User: The target is the DUF2508 domain-containing protein from Peribacillus.

Target sequence: MFFRKKKRLRNEFNEALIEELEQLKRNWHNQKSLLEKSVDPSEEVIAQARLAEVKYFYLFREVKRRNVHIQR

Starting nanobody, numbered sequentially: EVQLVESGGGLVQPGGSLRLSCTTSTSTSGITWRGWYRQAPGKQRELVASIFSLGVTEYADSMKGRFTISRDNARNTVFLEMNNLTTEDTAVYYCNALIEPGGGELYDYWGQGTQVTVSS

Folding the sequences together gives this model.
Amino acid sequence: MFFRKKKRLRNEFNEALIEELEQLKRNWHNQKSLLEKSVDPSEEVIAQARLAEVKYFYLFREVKRRNVHIQR
Amino acid sequence: EVQLVESGGGLVQPGGSLRLSCTTSTSTSGITWRGWYRQAPGKQRELVASIFSLGVTEYADSMKGRFTISRDNARNTVFLEMNNLTTEDTAVYYCNALIEPGGGELYDYWGQGTQVTVSS
């Protein structure tokens, strides 16, 4: 009972990490698209795209380091 | 298949400089992150410097401002300029790239490594 309960909580944590990773990936792609479509983009637009990229790859490397399976 | 080819390593005296190059076999449009790692004998591989597709750069704290990562996207090449080298910089230097070829998955590619030796 304890072993199954502990195992399920770990699986839910890993799924939350995977979901967060997918959200960051979507945001990064959206920000990249906005930047690519902009004529003479502002520093704010550029900064937001760069931030989204760094956030995504930081979490990606963290997930990979923890050996969390990404695909389902 | 993507290939990474490193060059520019060699023997240099303390205080000297080297410029490493890493050329990918594909255009940079799919490359999202590139970095340089190094591994000295008996030590773990460590990140030295990285450059993101949108131009953000990051460096390991131990570089002391001596190393500079840069790129030439027209040539599919990333560079590591290493200045004021010491014997502690002796290592094999590896290029690493993360590539998203349009399918939403990231693939991790490594070069063969190039030896840097700092010795008088």
């Amino acid at each position: 009972m304890f072993f199954r309960k502990k195992k399920r909580l770990r699986n839910e944590f890993n799924e939350a990490l995977i979901e967060e990773l997918e959200q960051l990936k979507r945001n990064w792609h959206n920000q990249k698209s906005l930047l690519e479509k902009s004529v003479d983009p502002s520093e704010e637009v550029i900064a937001q795209a760069r931030l989204a990229e760094v956030k995504y790859f930081y979490l990606f490397r963290e997930v990979k380091r923890r050996n969390v399976h990404i695909q389902r | 298949e993507v290939q990474l080819v490193e060059s520019g390593g060699g023997l240099v005296q303390p205080g000297g400089s080297l410029r490493l190059s890493c050329t990918t076999s594909t255009s940079t449009s799919g490359i999202t992150w590139r970095g340089w790692y190094r591994q000295a004998p008996g030590k773990q591989r460590e990140l030295v410097a990285s450059i993101f597709s949108l131009g953000v750069t990051e460096y390991a704290d131990s570089m002391k401002g001596r190393f500079t990562i840069s790129r030439d996207n027209a040539r599919n090449t990333v560079f590591l300029e290493m200045n004021n080298l010491t014997t502690e910089d002796t290592a094999v230097y590896y290029c690493n790239a993360l590539i998203e070829p349009g399918g939403g998955e990231l693939y991790d590619y490594w070069g063969q490594g190039t030896q840097v030796t700092v010795s008088s």

Reply: All structures and binding effects here are computed predictions, not experimental measurements.

User: What does p.Ser53Tyr + p.Leu54Asp do in the nanobody's CDR2?

Reply: The starting design has no reliable pose, so its contacts are unknown. This mutant is predicted to weaken binding. It cannot be placed confidently either, leaving the cause open.

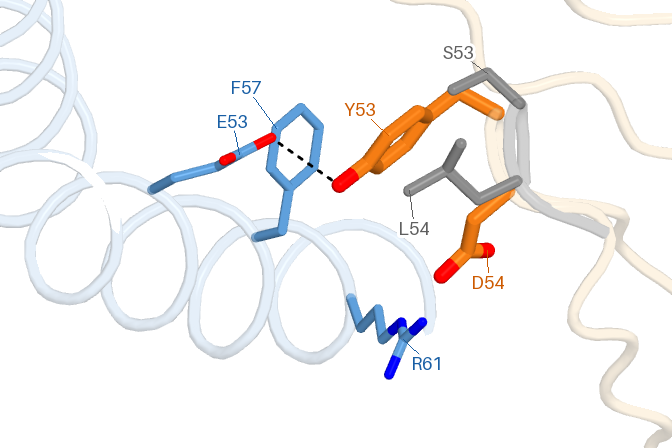
The p.Ser53Tyr + p.Leu54Asp sites are overlaid near target Glu53, Phe57 and Arg61, with old side chains gray, new ones orange and target residues blue. These views use one predicted model apiece and draw its polar contacts as dashes; the text counts only contacts that most of the models share.

User: And p.Ser53Asn + p.Leu54Gly + p.Gly104Leu, which removes a leucine from CDR2 and adds one to CDR3?

Reply: It comes out behind the start in the prediction, with no trustworthy pose to explain why.

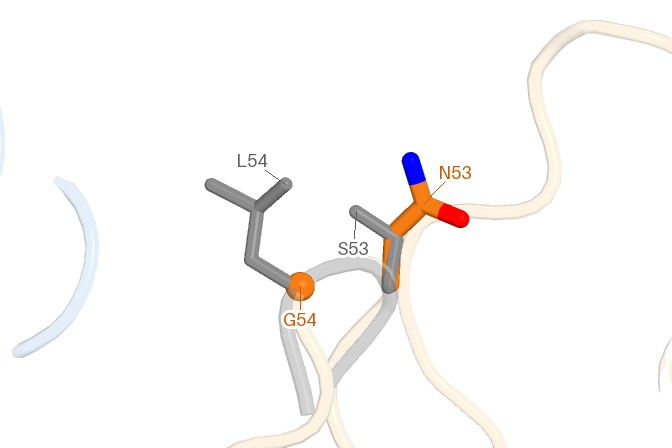
An overlay shows p.Ser53Asn + p.Leu54Gly.

User: What about p.Leu54Gln + p.Leu106Arg + p.Asp108Ser?

Reply: Making two leucine positions polar while removing a CDR3 acid is predicted to diminish binding. The contacts remain uncertain.

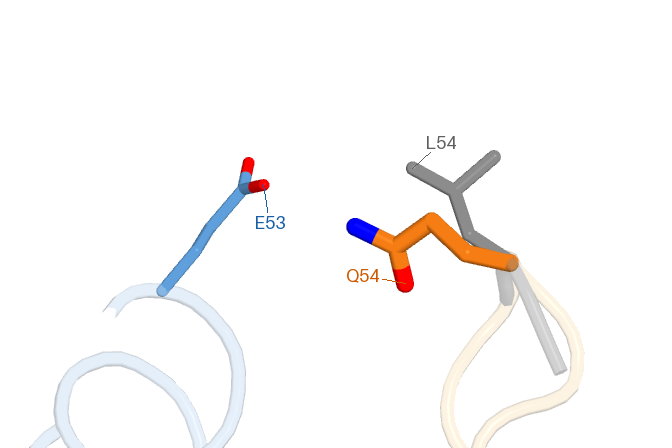
An overlay shows p.Leu54Gln near target Glu53.

User: How does p.Phe52Asn + p.Ser53Phe + p.Leu106Met fare?

Reply: An aromatic ring moves one place along CDR2, and CDR3 gains a flexible methionine. The modelled interaction gets weaker, again without a dependable pose.

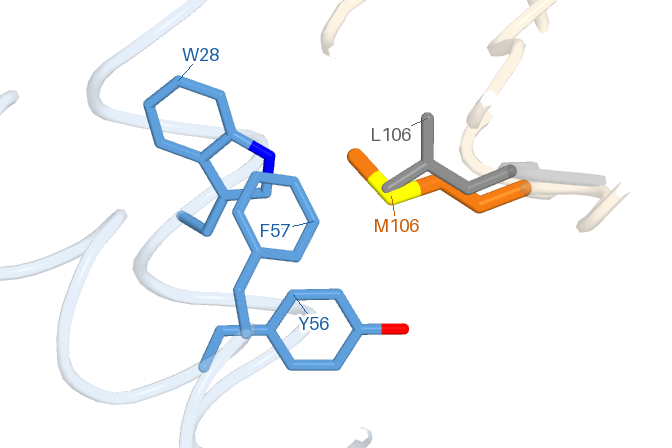
The p.Leu106Met site is overlaid beside target Trp28, Tyr56 and Phe57.

User: What happens with p.Leu54Tyr + p.Gly104Tyr + p.Asp108Glu?

Reply: Adding two tyrosines and lengthening an acid is predicted to weaken binding. Placement stays unresolved, and the start remains the best design so far.

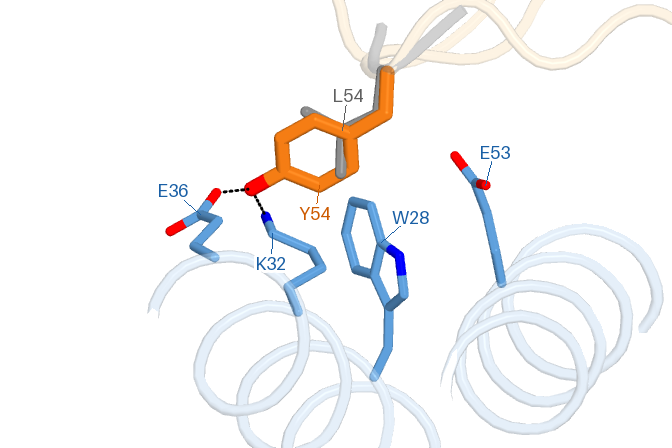
An overlay shows p.Leu54Tyr with target Trp28, Lys32, Glu36 and Glu53.

User: And p.Thr32Asp + p.Trp33Tyr + p.Leu106Ile, spanning CDR1 and CDR3?

Reply: This is predicted to boost binding greatly and becomes the best design so far, with a confident pose. Binder Asp32 rests against target Trp28 and Phe57, though close to the like charge of target Glu53. Binder Tyr33 contacts and hydrogen-bonds to target Arg61, while Ile106 nestles among the target's Trp28, Tyr56, Phe57 and Phe60. Covering this aromatic helical surface plausibly helps, but no single substitution can take the credit.

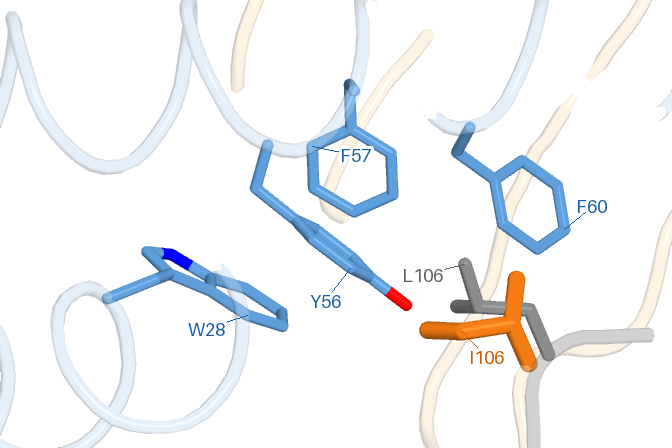
The p.Leu106Ile site appears among target Trp28, Tyr56, Phe57 and Phe60.

User: On that background, what does p.Gly104Glu + p.Ile106Ser do?

Reply: In CDR3, Gly104 hydrogen-bonds through its backbone to target Lys25, and Ile106 covers the aromatic patch. The modelled interaction gets weaker. Glu104 finds no lasting partner, and Ser106 touches only target Phe60. Binder Glu100 trades its bond to target His29 for contacts with target Tyr56 and Phe57, while packing against target Leu35 and Lys64 is lost. Serine is probably too small and polar for the patch, although either substitution could contribute.

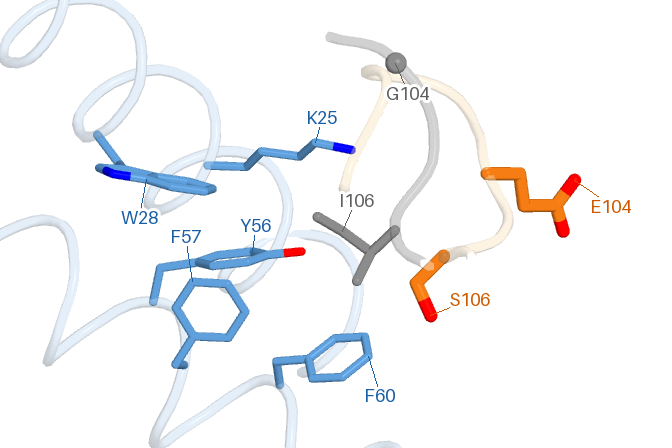
The p.Gly104Glu + p.Ile106Ser sites appear with target Lys25, Trp28, Tyr56, Phe57 and Phe60.

User: What about p.Phe52Tyr + p.Val56Thr + p.Leu98Ile?

Reply: In CDR2, Phe52 touches target Glu53, Val54 and Phe57, and Val56 touches target Arg50 and Val54. CDR3's Leu98 meets target Phe57 and Phe60. The mutant comes out behind in the prediction. Tyr52 and Ile98 keep those partners, and Tyr52 adds a hydrogen bond to target Arg61 as binder Tyr33 loses its own. Thr56 loses target Arg50, and binder Ile106 loses target Phe57, so reduced packing may be the cost.

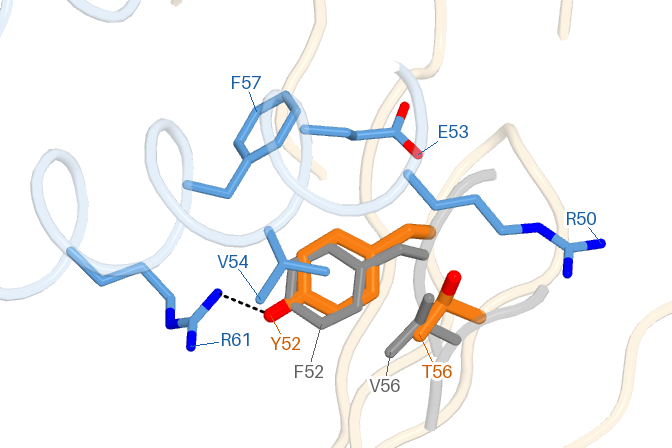
The p.Phe52Tyr + p.Val56Thr sites appear with target Arg50, Glu53, Val54, Phe57 and Arg61.

User: How does p.Leu54Lys + p.Gly103Tyr compare?

Reply: Binder Leu54 lies against target Leu35, Ala49, Arg50 and Glu53, with backbone hydrogen bonds to the latter two. CDR3's Gly103 has no consistent contact. The pair is predicted to diminish binding sharply, and no reliable pose remains. Lysine may be ill suited to a partly nonpolar site beside an arginine, though the tyrosine could also disturb CDR3.

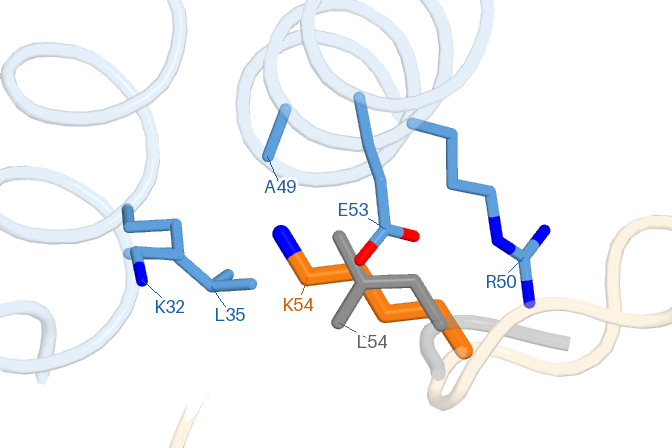
An overlay shows p.Leu54Lys with target Lys32, Leu35, Ala49, Arg50 and Glu53.

User: And p.Ser53Thr + p.Leu54Val?

Reply: Binder Ser53 hydrogen-bonds to target Glu53 through both side chain and backbone, next to Leu54's site. The modelled interaction gets much weaker, and placement becomes uncertain. Both replacements branch close to the backbone, which might distort this closely bonded stretch of CDR2.

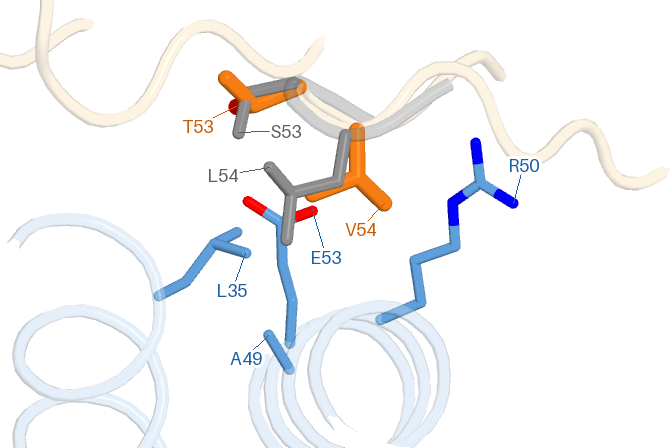
An overlay shows p.Ser53Thr + p.Leu54Val with target Leu35, Ala49, Arg50 and Glu53.

User: What does p.Asp32Ile + p.Glu58Asp + p.Tyr107Arg do?

Reply: Binder Asp32 touches target Trp28 and Phe57, CDR2's Glu58 forms a salt bridge with target Arg61, and CDR3's Tyr107 has no regular partner. The mutant is predicted to weaken binding. The pose shifts: Ile32 meets target Trp28, Glu53 and Tyr56, Asp58 hydrogen-bonds to target Tyr58, and Arg107 stays unengaged. Target Arg61 gains a bond to binder Asn96 but loses both the salt bridge and binder Tyr33. The shorter acid may not reach it.

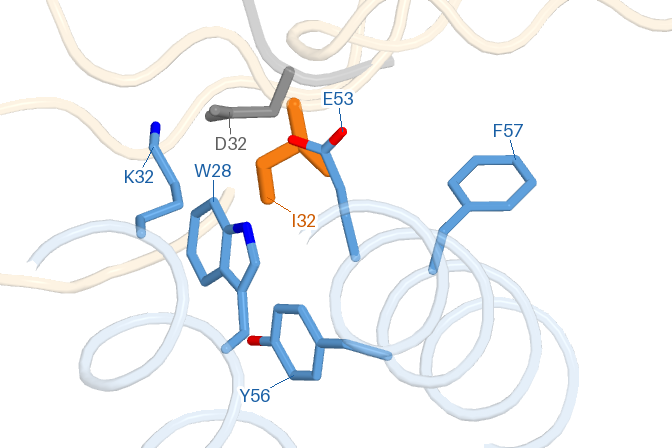
The p.Asp32Ile site appears with target Trp28, Lys32, Glu53, Tyr56 and Phe57.

User: What about p.Asp32Asn + p.Ser50Arg + p.Ile106Leu?

Reply: Binder Asp32 and Ile106 contact the aromatic patch, and CDR2's Ser50 hydrogen-bonds to target Arg61. This mutant comes out far behind in the prediction, without a credible pose. A bulky arginine facing another arginine is a plausible cause, but its effect is not isolated.

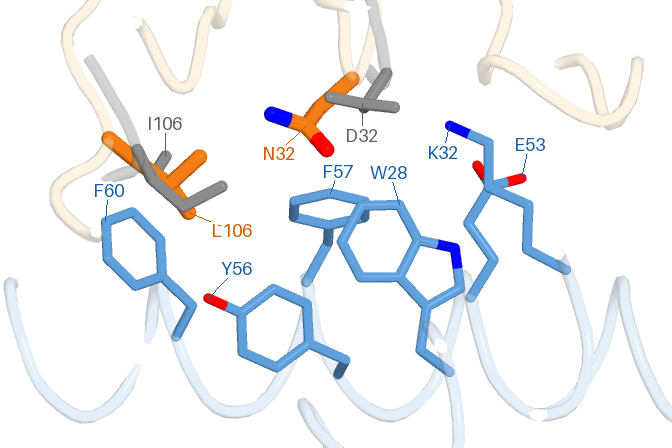
The p.Asp32Asn + p.Ile106Leu sites appear with target Trp28, Lys32, Glu53, Tyr56, Phe57 and Phe60.

User: How does p.Thr28Ile + p.Tyr107Glu fare?

Reply: Neither CDR1's Thr28 nor CDR3's Tyr107 touches the target consistently. The pair is predicted to strengthen binding, making this the best design so far. The new residues also lack steady partners. Elsewhere, binder Glu100 and the Gly103 backbone gain hydrogen bonds to target Tyr56 and Lys25, respectively, and binder Leu54 replaces Asp32 against target Trp28. The effect may be indirect, since contacts at the substituted positions do not explain it.

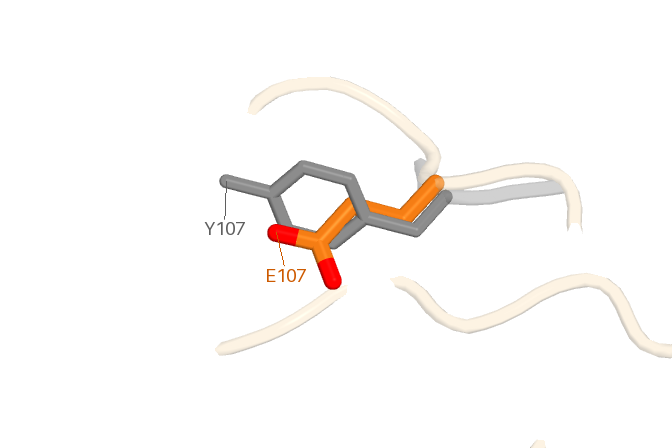
A close-up shows p.Tyr107Glu.

User: From there, what happens with p.Ser50Pro + p.Leu98Ile?

Reply: Binder Ser50 bonds to target Arg61, and Leu98 leans on target Phe57 and Phe60. The modelled interaction gets far weaker, leaving no dependable pose. Proline removes the hydroxyl and may distort the strand. It is the likelier cause, since an earlier mutant with Ile98 keeps its pose.

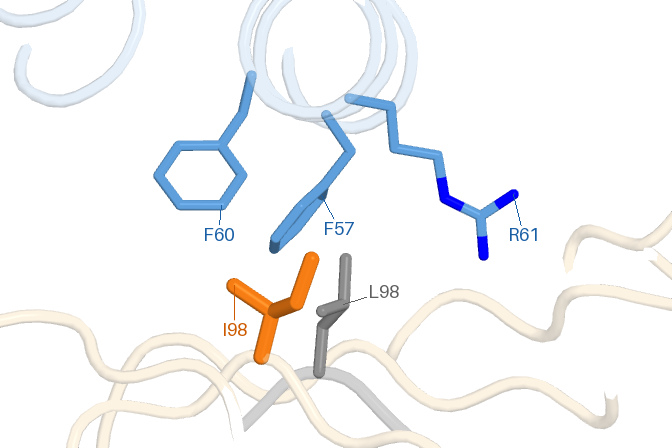
The p.Leu98Ile site appears with target Phe57, Phe60 and Arg61.

User: And p.Phe52Tyr + p.Val56Thr + p.Leu98Ile on this newer background?

Reply: Together, the old residues cover target Arg50, Glu53, Val54, Phe57 and Phe60. The combination is again predicted to diminish binding. Thr56 loses target Arg50. Tyr52 bonds to target Arg61 and Ile98 touches it, but that arginine loses its hydrogen bonds to binder Tyr33 and Ser50 and its salt bridge to Glu58. These losses probably outweigh the gains.

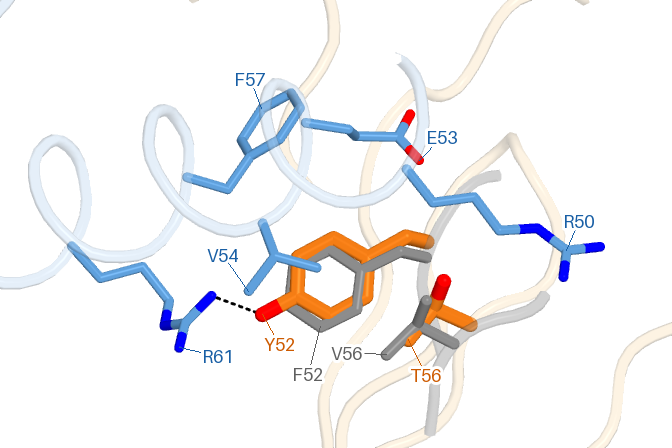
A close-up shows p.Phe52Tyr + p.Val56Thr beside target Arg50, Glu53, Val54, Phe57 and Arg61.

User: What does p.Phe52Tyr + p.Pro101Arg + p.Gly102Arg do?

Reply: Binder Phe52 touches target Glu53, Val54 and Phe57, while CDR3's Pro101 and Gly102 have no stable contacts. The mutant comes out ahead in the prediction and is kept. Tyr52 preserves the packing and bonds to target Arg61, while neither new arginine finds a steady partner. Binder Asp32, Tyr33 and Leu98 gain contacts with target Trp28, Phe57 and Arg61, respectively. Binder Tyr33 and Ser50 lose their bonds to target Arg61, and Ser53 its backbone bond to target Glu53. Because Tyr52 also appears in mutants that fall behind, its context probably matters: here Val56 and Leu98 remain, and the arginines may reshape CDR3.

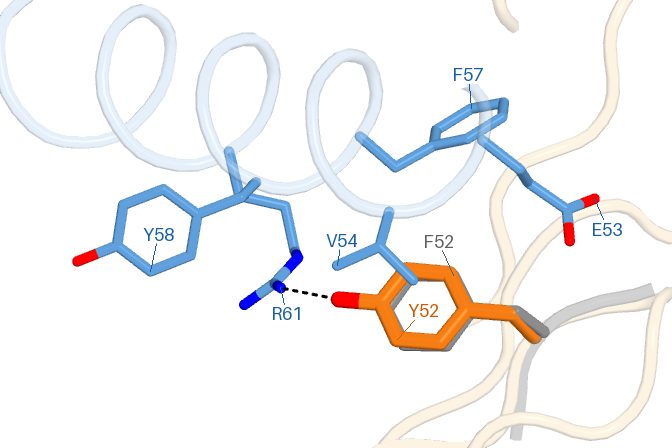
The p.Phe52Tyr site appears with target Glu53, Val54, Phe57, Tyr58 and Arg61.

User: Which design is best overall, and what does this target want from a binder?

Reply: The best carries p.Thr28Ile + p.Thr32Asp + p.Trp33Tyr + p.Phe52Tyr + p.Pro101Arg + p.Gly102Arg + p.Leu106Ile + p.Tyr107Glu and comes out far ahead of the start in the prediction.

Its sequence: EVQLVESGGGLVQPGGSLRLSCTTSTSISGIDYRGWYRQAPGKQRELVASIYSLGVTEYADSMKGRFTISRDNARNTVFLEMNNLTTEDTAVYYCNALIERRGGEIEDYWGQGTQVTVSS

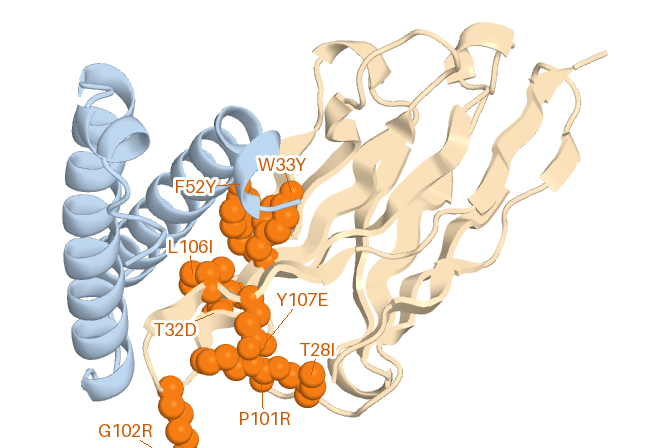
The whole complex shows the target in pale blue and the binder in pale orange, with side chains that differ from the start as orange spheres.

The predictions favor nonpolar and aromatic side chains across the target's helices. Binder Ile106, Leu98, Tyr33 and Tyr52 surround target Phe57, with Ile106 also covering target Tyr56 and Phe60. Binder Leu54 fits beside target Leu35 and Ala49, and Val56 against target Arg50 and Val54.

Around this core, they favor acids facing the target's positive residues: binder Glu58 with Arg61, Glu100 with Lys25, and Asp108 with Lys64. Binder Ser53 supplies a small hydrogen-bond donor for target Glu53.

Since every mutant combines substitutions, the cautions are inferences. The predictions disfavor arginine or proline at binder position 50, threonine at 53 or 56, replacing Leu54, shortening Glu58, and a small polar residue at 106.